Engineer: The target is the SprT-like domain-containing protein from Pseudomonadota, and the binder is a nanobody.
Target sequence: MAKARKKLDRLRQLHAWMQSRYATPHPTTLRFVRQCADAHGYVEMYRRKLRITLVQTAPSYHLVMILIHEYAHCMAWGHHKVPKPDHGAEWSLAMGEIYRELYEGDGWRQSCEVKW
Starting nanobody, numbered sequentially like the target: QVKLQESGGGLVQPGESLTLSCAVSVRDLLVLVMGWYRQAPGKQREMVASILPGGITKYLDSVKGRFTVSRDNTKNTVKLQMNSLKPEDTAIYYCNAKILEDKQLQNYWGQGTQVTVSS

Modelled complex:
Amino acid sequence: MAKARKKLDRLRQLHAWMQSRYATPHPTTLRFVRQCADAHGYVEMYRRKLRITLVQTAPSYHLVMILIHEYAHCMAWGHHKVPKPDHGAEWSLAMGEIYRELYEGDGWRQSCEVKW
Amino acid sequence: QVKLQESGGGLVQPGESLTLSCAVSVRDLLVLVMGWYRQAPGKQREMVASILPGGITKYLDSVKGRFTVSRDNTKNTVKLQMNSLKPEDTAIYYCNAKILEDKQLQNYWGQGTQVTVSS
């Protein structure tokens, strides 16, 4: 119980961070389920919001990567005319934007200022 | 609360190998990105290798094929295997972790470990 709650809370914090950084054409929400037949995560339009669903029993590191993947679909929403169509140019650009910040963000300047 | 401990630096000859290791001590926080930076005298600190939780990596072009970064998500450790070392690789190597804290992505750095490749 406590381990599972901490895992989900960390994923909720990741979702909130992405919401603060990367605009989406519709509001996003995050939910967890115990099982899903075909995937460890997906996103769908639900009640005028983009609902991201993650299978909570998957390993934490997989869920982190899946959440980033599905959030990129939210950023590119409106360019998918068919259900889960592809990882097209708009999705690829969204993924690139997220990855660039993760690999090359401004953290160096913040750490350097601590020692001054 | 968050501690990064580096090990594995030293003095080697050209062509030899070293493995750097870093343990990130953190409780109840997501360590999102782990990696290695280096700084040689008179130069700016540069990213050498970075790795995401799913194992996706990025390398400085000059170390591709020679260096390999890996991480253990259970222990929050990151390693840098440095093969075919060259004098140009001489630098202080710093462990970096980007940790999600209070809905913000925070950077943490180790103290650095010296790698010297004799000419």
Every structure and every binding outcome discussed here is computed, not measured. The first round makes one mutation, K103S, in CDR3. It swaps a long, positively charged side chain for a small polar one. What happens?

Analyst: K103S is predicted to improve binding, so it becomes the current lead. In the starting design, K103 lies against the target's A16. S103 instead sits against the target's Q13, and its backbone hydrogen-bonds to that residue. Lysine's charge has no partner among the contacts seen here, so losing it probably costs little. Nearby, N107 of the binder loses its contact with the target's G107.

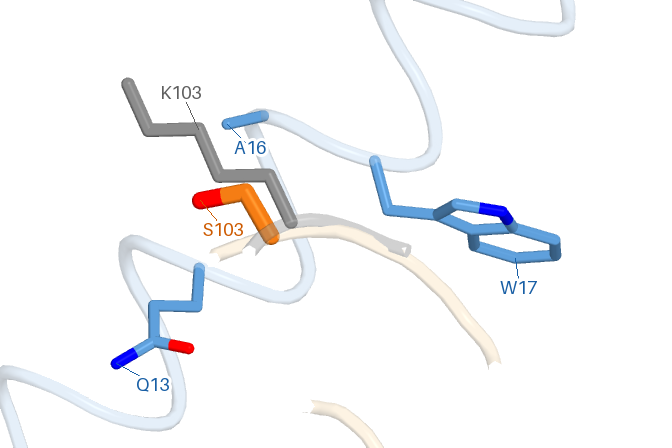
K103S in close-up, with the old side chain in gray, the new one in orange and the target's Q13, A16 and W17 in blue. These views use one predicted model apiece and draw its polar contacts as dashes; the text counts only contacts that most of the models share.

Engineer: The next round stays in CDR3 with L100I. Both side chains are nonpolar and equal in size, but isoleucine branches closer to the backbone. Does that matter?

Analyst: It does: L100I ranks higher than the current lead and replaces it. The contacts at the position don't show why, since leucine and isoleucine both rest against the target's Q13, L14 and W17. One change appears nearby, where the binder's L30, in CDR1, now also reaches the target's L14. That extra nonpolar contact may help, though N107 gives up its contact with the target's D106.

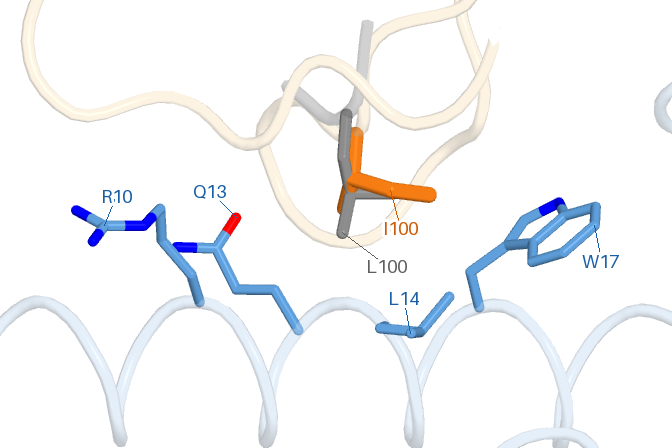
L100I in close-up, with the target's R10, Q13, L14 and W17.

Engineer: Now CDR2, with S50T. Threonine keeps serine's hydroxyl and adds a methyl group. What does the prediction say?

Analyst: Predicted affinity stays about where it was, and the current lead is kept. S50 touches the target's Y103, and its side chain hydrogen-bonds to the backbone there. T50 keeps the contact but not the hydrogen bond, and the backbone hydrogen bond from the binder's I56 to Y103 disappears too. Those losses suggest a cost that the ranking doesn't show, so the contacts leave this result unexplained.

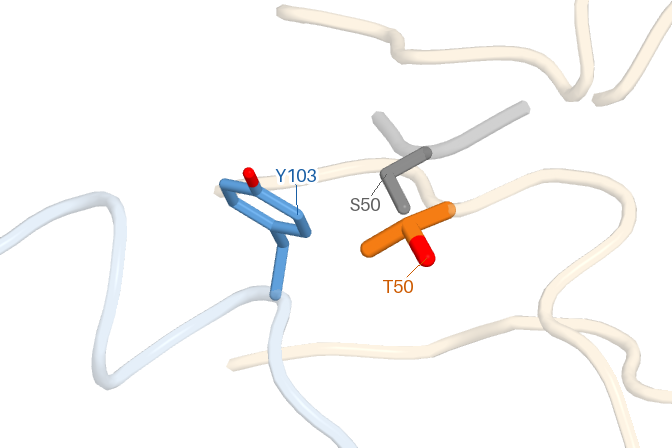
S50T in close-up, with the target's Y103.

Engineer: K58S is also in CDR2. It trades a positive charge for a short, neutral side chain. Is that charge needed?

Analyst: Apparently not much, because the mutation is expected to give a binder of about equal strength. The current lead stays. K58 touches the target's Y103 and E104 and forms a salt bridge with E104, while S58 keeps only the contact with Y103. A salt bridge at an exposed edge often adds little, since both charges must give up water to form it. That may be the case here.

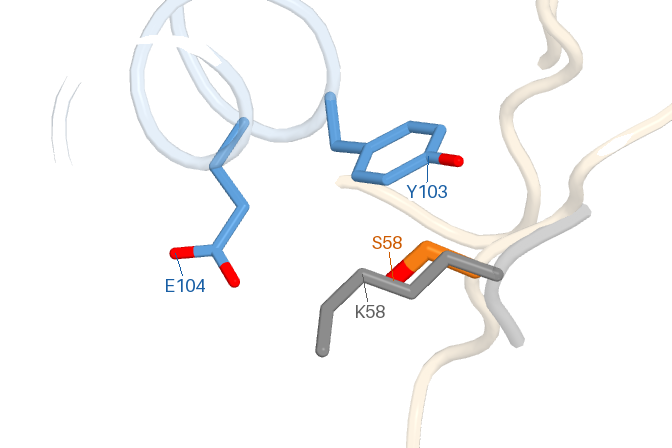
K58S in close-up, with the target's Y103 and E104.

Engineer: Back in CDR3, L105R puts a long, charged side chain where a nonpolar one sits. How does it fare?

Analyst: L105R is predicted to impair binding, and the current lead remains. L105 rests on the target's W17. R105 still touches W17, adds a contact with G105 of the target, and its side chain hydrogen-bonds to the backbone of the target's E101. So the design ranks lower despite having more contacts. A likely reason is that arginine's charge is a poorer match for the tryptophan's surroundings than leucine's nonpolar side chain.

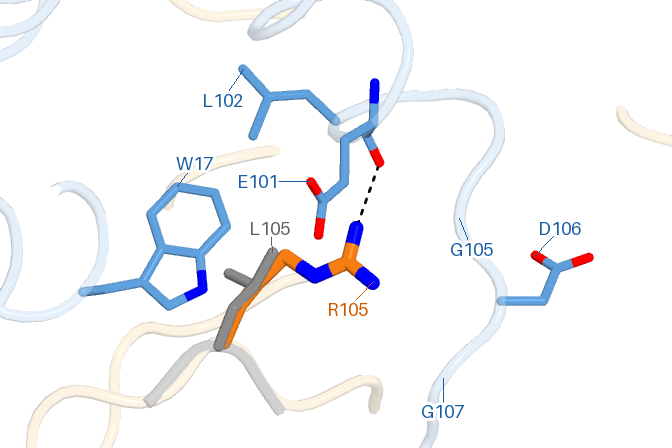
L105R in close-up, with the target's W17, E101, L102, G105, D106 and G107.

Engineer: The neighboring position gets Q104E, which keeps the size nearly constant but adds a negative charge. Any effect?

Analyst: None to speak of: the modelled interaction is about as strong as before, and the current lead holds. Glutamine and glutamate alike sit at the fringe of the interface, with only marginal contact to the target's W17 and S20. With so little contact, the added charge probably has little to act on.

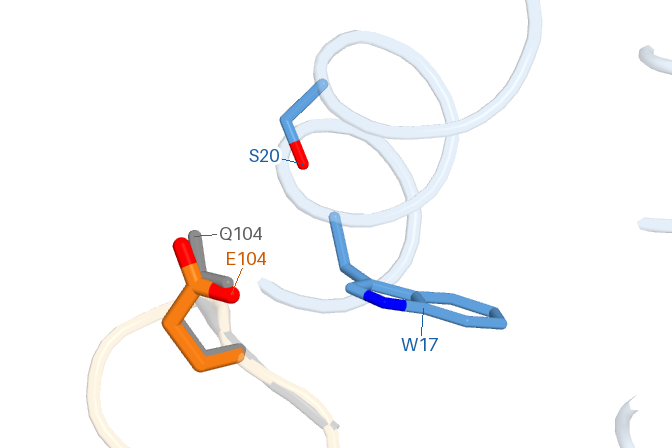
Q104E in close-up, with the target's W17 and S20.

Engineer: This round carries two mutations, G54M in CDR2 and S103Y in CDR3. Both replace something small with something bulky. What comes out?

Analyst: The pair is expected to be a weaker binder, so the current lead stays. The nanobody is also predicted to sit differently on the target. G54 has only slight contact with the target's Y61 and M65, whereas M54 lands on W91. S103 gives up its backbone hydrogen bond to Q13, and Y103 of the binder meets the target's K7, R10, L11, S60, V64 and W108. The added bulk may not fit the earlier arrangement, but the round can't say which mutation is responsible.

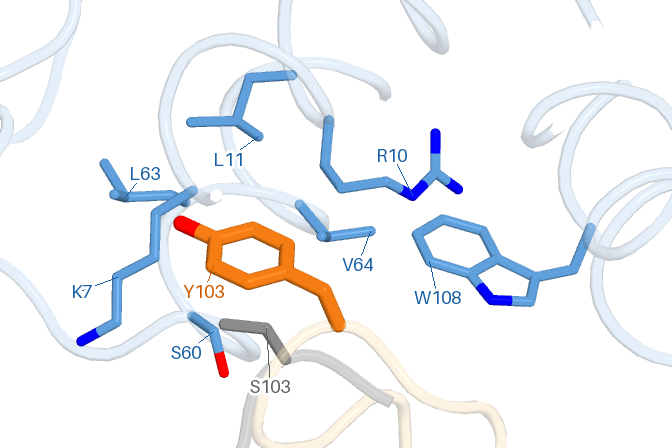
S103Y in close-up, with the old binder laid onto the new pose and the target's K7, R10, L11, S60, L63, V64 and W108.

Engineer: Now the opposite direction, with S103G and L105G together in CDR3. Both side chains are cut back to hydrogen. Does the interface tolerate it?

Analyst: Not well, since the double mutant ranks lower and the current lead is unchanged. G103 keeps the hydrogen bond to the target's Q13, which comes from the backbone and needs no side chain. L105, however, loses its nonpolar side chain, and G105 of the binder has only faint contact with the target's W17, W108 and R109. K98, I100 and N107 of the binder all pick up contact with W108, without rescuing the ranking. The lost contact with W17 is the likelier cause, though the two mutations aren't separated.

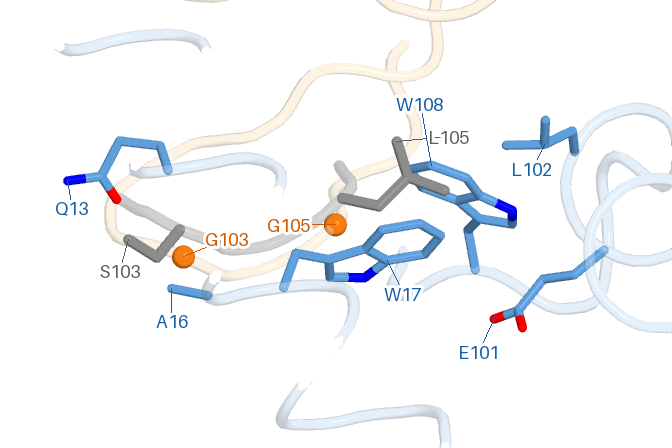
S103G and L105G in close-up, with the target's Q13, A16, W17, E101, L102 and W108.

Engineer: Next come P53W and K58Y, two aromatic residues entering CDR2 at once. What is the verdict?

Analyst: Predicted affinity falls by a large margin, and the current lead stays. On paper the contacts look respectable. W53 keeps P53's contact with the target's Y61 and adds V64, while Y58 swaps the salt bridge with E104 for a hydrogen bond and still touches Y103 and E104. The binder's I56 also gains M65. One loss is the hydrogen bond from the side chain of the binder's Y37 to the backbone of the target's Y103. That seems too small to explain so large a drop. Losing K58's charge is also an unlikely cause, because K58S made little difference.

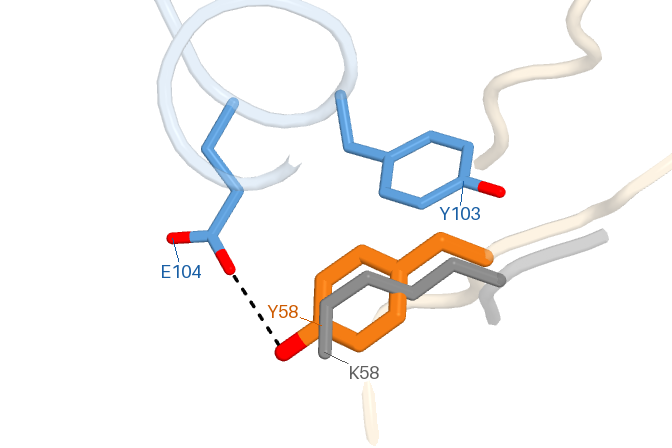
K58Y in close-up, with the target's Y103 and E104.

Engineer: V33P in CDR1 comes together with K98D in CDR3. One brings in a rigid residue, the other reverses a charge. How does that go?

Analyst: The modelled interaction gets much weaker, and the current lead carries on. In that lead, V33 rests on the target's L102. K98 touches L102 and G105, and its side chain hydrogen-bonds to the backbone of G105. For the double mutant, the prediction doesn't settle on a reliable placement, so there are no new contacts to interpret. Proline's rigidity or the reversed charge could be at fault, and nothing here separates them.

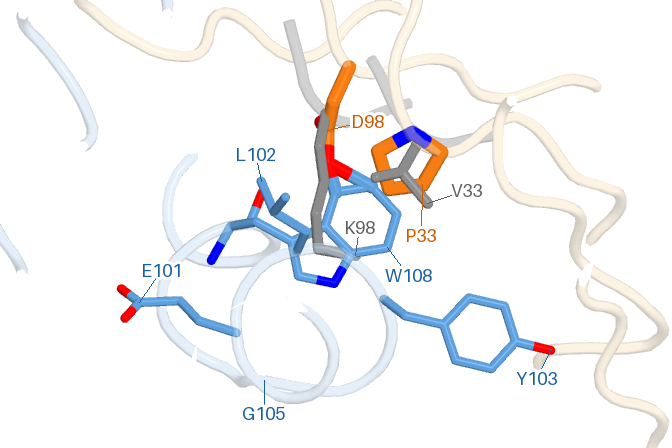
V33P and K98D in close-up, with the target's E101, L102, Y103, G105 and W108.

Engineer: Another pair: L29G in CDR1 and T57P in CDR2. Glycine adds flexibility and proline removes it. What is predicted?

Analyst: Together they are expected to make a stronger binder, which becomes the current lead. Neither position has much direct contact before or after: residue 29 only grazes the target's R10, and residue 57 only grazes Y103. The changes are around them. R27 gains a backbone hydrogen bond to R10, L32 reaches L14, and P53 reaches V64. In exchange, D28's contact with K6 loosens and Y37 loses its hydrogen bond to the backbone of Y103. The benefit may come from reshaped loops, but credit can't be divided between the two.

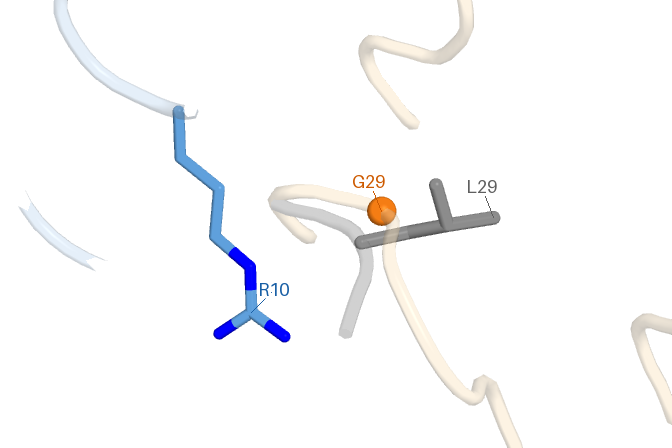
L29G in close-up, with the target's R10.

Engineer: I100F returns to a position already changed once, now with a larger aromatic side chain. Does it suit the site?

Analyst: I100F ranks far lower, and the current lead is retained. F100 touches the same target residues as I100, namely Q13, L14 and W17, but the whole binder moves. L32 leaves the target's L102 for V64, and the backbone hydrogen bonds from R27 to R10 and from D102 to Q13 are lost. D28 gains one to R10, and L30 reaches L11. Phenylalanine is probably too large for a spot that takes leucine or isoleucine.

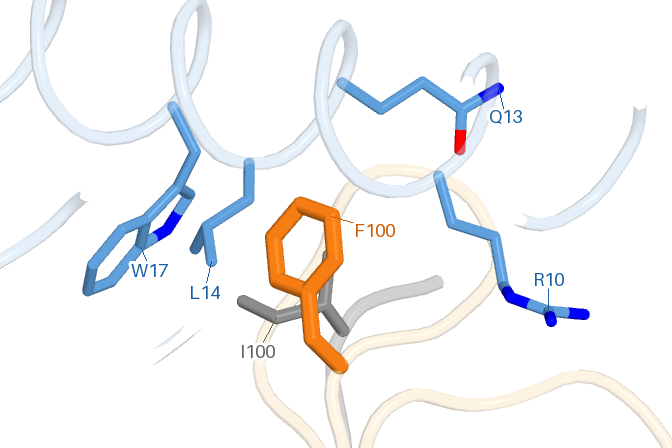
I100F in close-up, with the target's R10, Q13, L14 and W17.

Engineer: K98L and S103F go into CDR3 together, making both positions nonpolar. Does the extra greasiness help?

Analyst: No, the pair is predicted to impair binding severely, so the current lead stands. L98 keeps the contact with the target's L102 but loses G105. F103 keeps the backbone hydrogen bond to Q13 and adds contacts with Q13 and A16. Meanwhile the binder moves, and L30 and L32 lose their contacts with L14 and L102 respectively. Phenylalanine's bulk may force that movement, but K98L could contribute too.

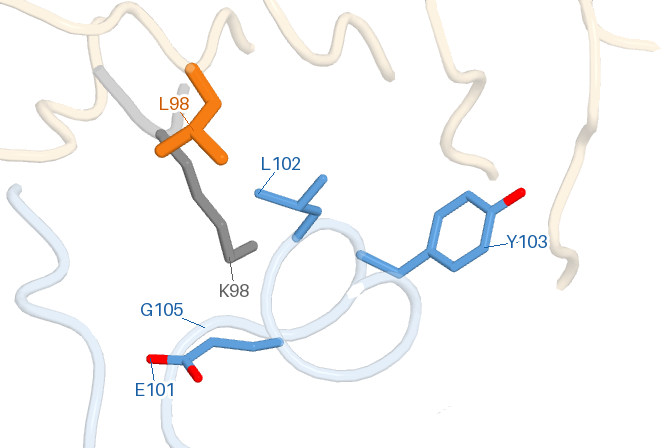
K98L in close-up, with the target's E101, L102, Y103 and G105.

Engineer: P53L is a single mutation in CDR2, exchanging a rigid nonpolar residue for a flexible one. Where does it land?

Analyst: It lands level with the current lead, which is therefore kept. P53 touches the target's Y61, V64 and M65, while L53 holds only Y61. The backbone hydrogen bond from R27 to R10 is lost, and the side chain of Y37 gains one to the backbone of the target's G105. These gains and losses may roughly cancel. Both residues are nonpolar, which suits the contact with Y61.

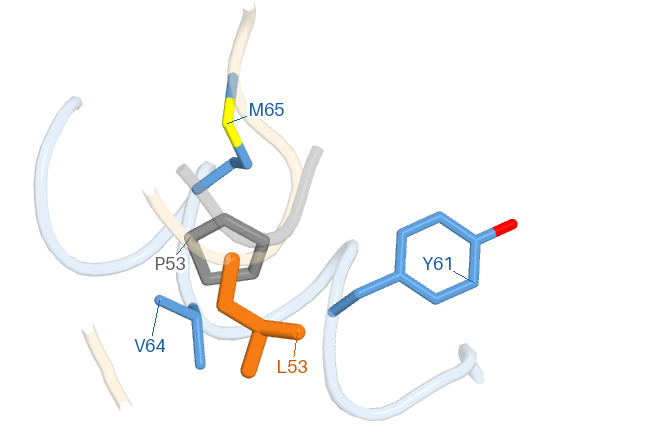
P53L in close-up, with the target's Y61, V64 and M65.

Engineer: Two mutations again: D28F in CDR1, which replaces a negative charge with an aromatic ring, and L105I in CDR3, which is a subtle change of shape. What is the result?

Analyst: This design is expected to be a much weaker binder, and the current lead stays in place. D28 forms a salt bridge with the target's K6, whereas F28 finds no lasting contact with the target. I105 still rests on W17, as L105 does, and I56 gains Y99. The lost charge pairing is the clearest change, so D28F is the likelier culprit, but L105I isn't cleared.

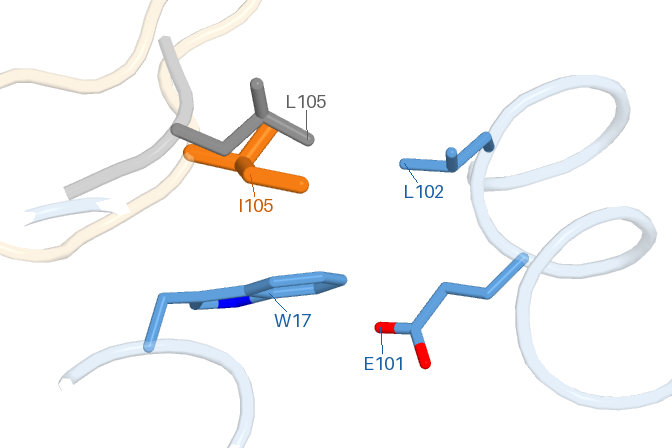
L105I in close-up, with the target's W17, E101 and L102.

Engineer: D28E tests the same CDR1 position alone, keeping the negative charge on a slightly longer side chain. How does it compare?

Analyst: Predicted affinity barely moves, and the current lead is not replaced. E28 keeps the salt bridge with the target's K6 and adds a backbone hydrogen bond to R10. The side chain of the binder's K98 also gains a hydrogen bond to the backbone of L102. Keeping the charge probably preserves what matters here, and the extra hydrogen bonds bring no visible gain.

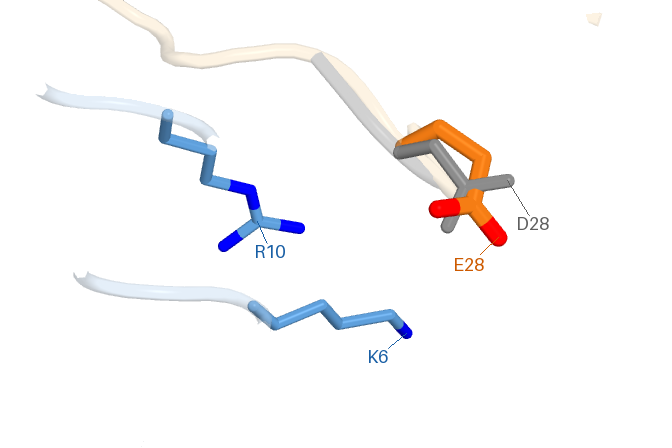
D28E in close-up, with the target's K6 and R10.

Engineer: That is the last round. Which design is best overall?

Analyst: The lead from the L29G and T57P round. It combines K103S, L100I, L29G and T57P, and is predicted to bind far better than the starting nanobody.
Final nanobody: QVKLQESGGGLVQPGESLTLSCAVSVRDGLVLVMGWYRQAPGKQREMVASILPGGIPKYLDSVKGRFTVSRDNTKNTVKLQMNSLKPEDTAIYYCNAKIIEDSQLQNYWGQGTQVTVSS

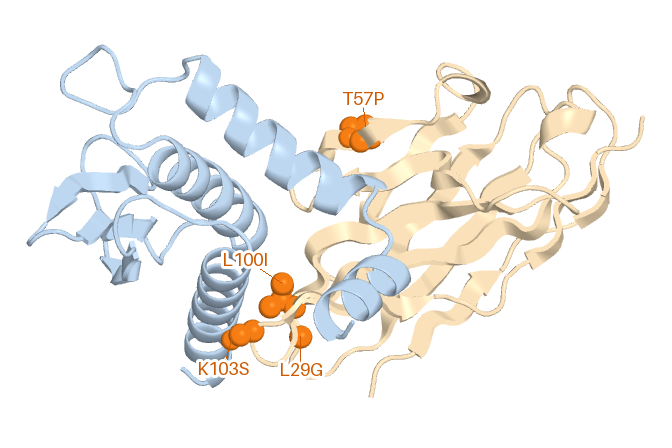
The whole final complex, with the target in pale blue, the binder in pale orange and the side chains that differ from the start as orange spheres.

Engineer: So what does this target want from a binder?

Analyst: The predictions favor a nonpolar core with a few polar contacts around it. In CDR3, position 100 wants a medium-sized nonpolar side chain against Q13, L14 and W17 of the target: isoleucine ranks above leucine, and phenylalanine far below. Position 105 favors leucine against W17. Arginine alone ranks lower, and glycine and isoleucine appear only in weaker pairs. L30, L32, V33 and L52 complete the nonpolar surface, mostly against L14, V64 and L102, though only V33 is ever varied, in a pair that fails.

Position 103 favors small, polar serine over lysine. Tyrosine, phenylalanine and glycine there all appear in weaker pairs, so their own effects remain uncertain. Position 28 favors a negative charge facing K6, with aspartate and glutamate about equal. K98 is best left alone for now, as both pairs that change it rank far lower.

Other positions are more forgiving. Serine or threonine serves at 50, proline or leucine at 53, lysine or serine at 58, and glutamine or glutamate at 104. The gain from G29 and P57 is predicted only for the two together.

What to avoid is bulk at position 100, charge at 105 and, more tentatively, large aromatics at 53, 58 and 103. Counting contacts is also a poor guide: several designs gain them and still rank lower.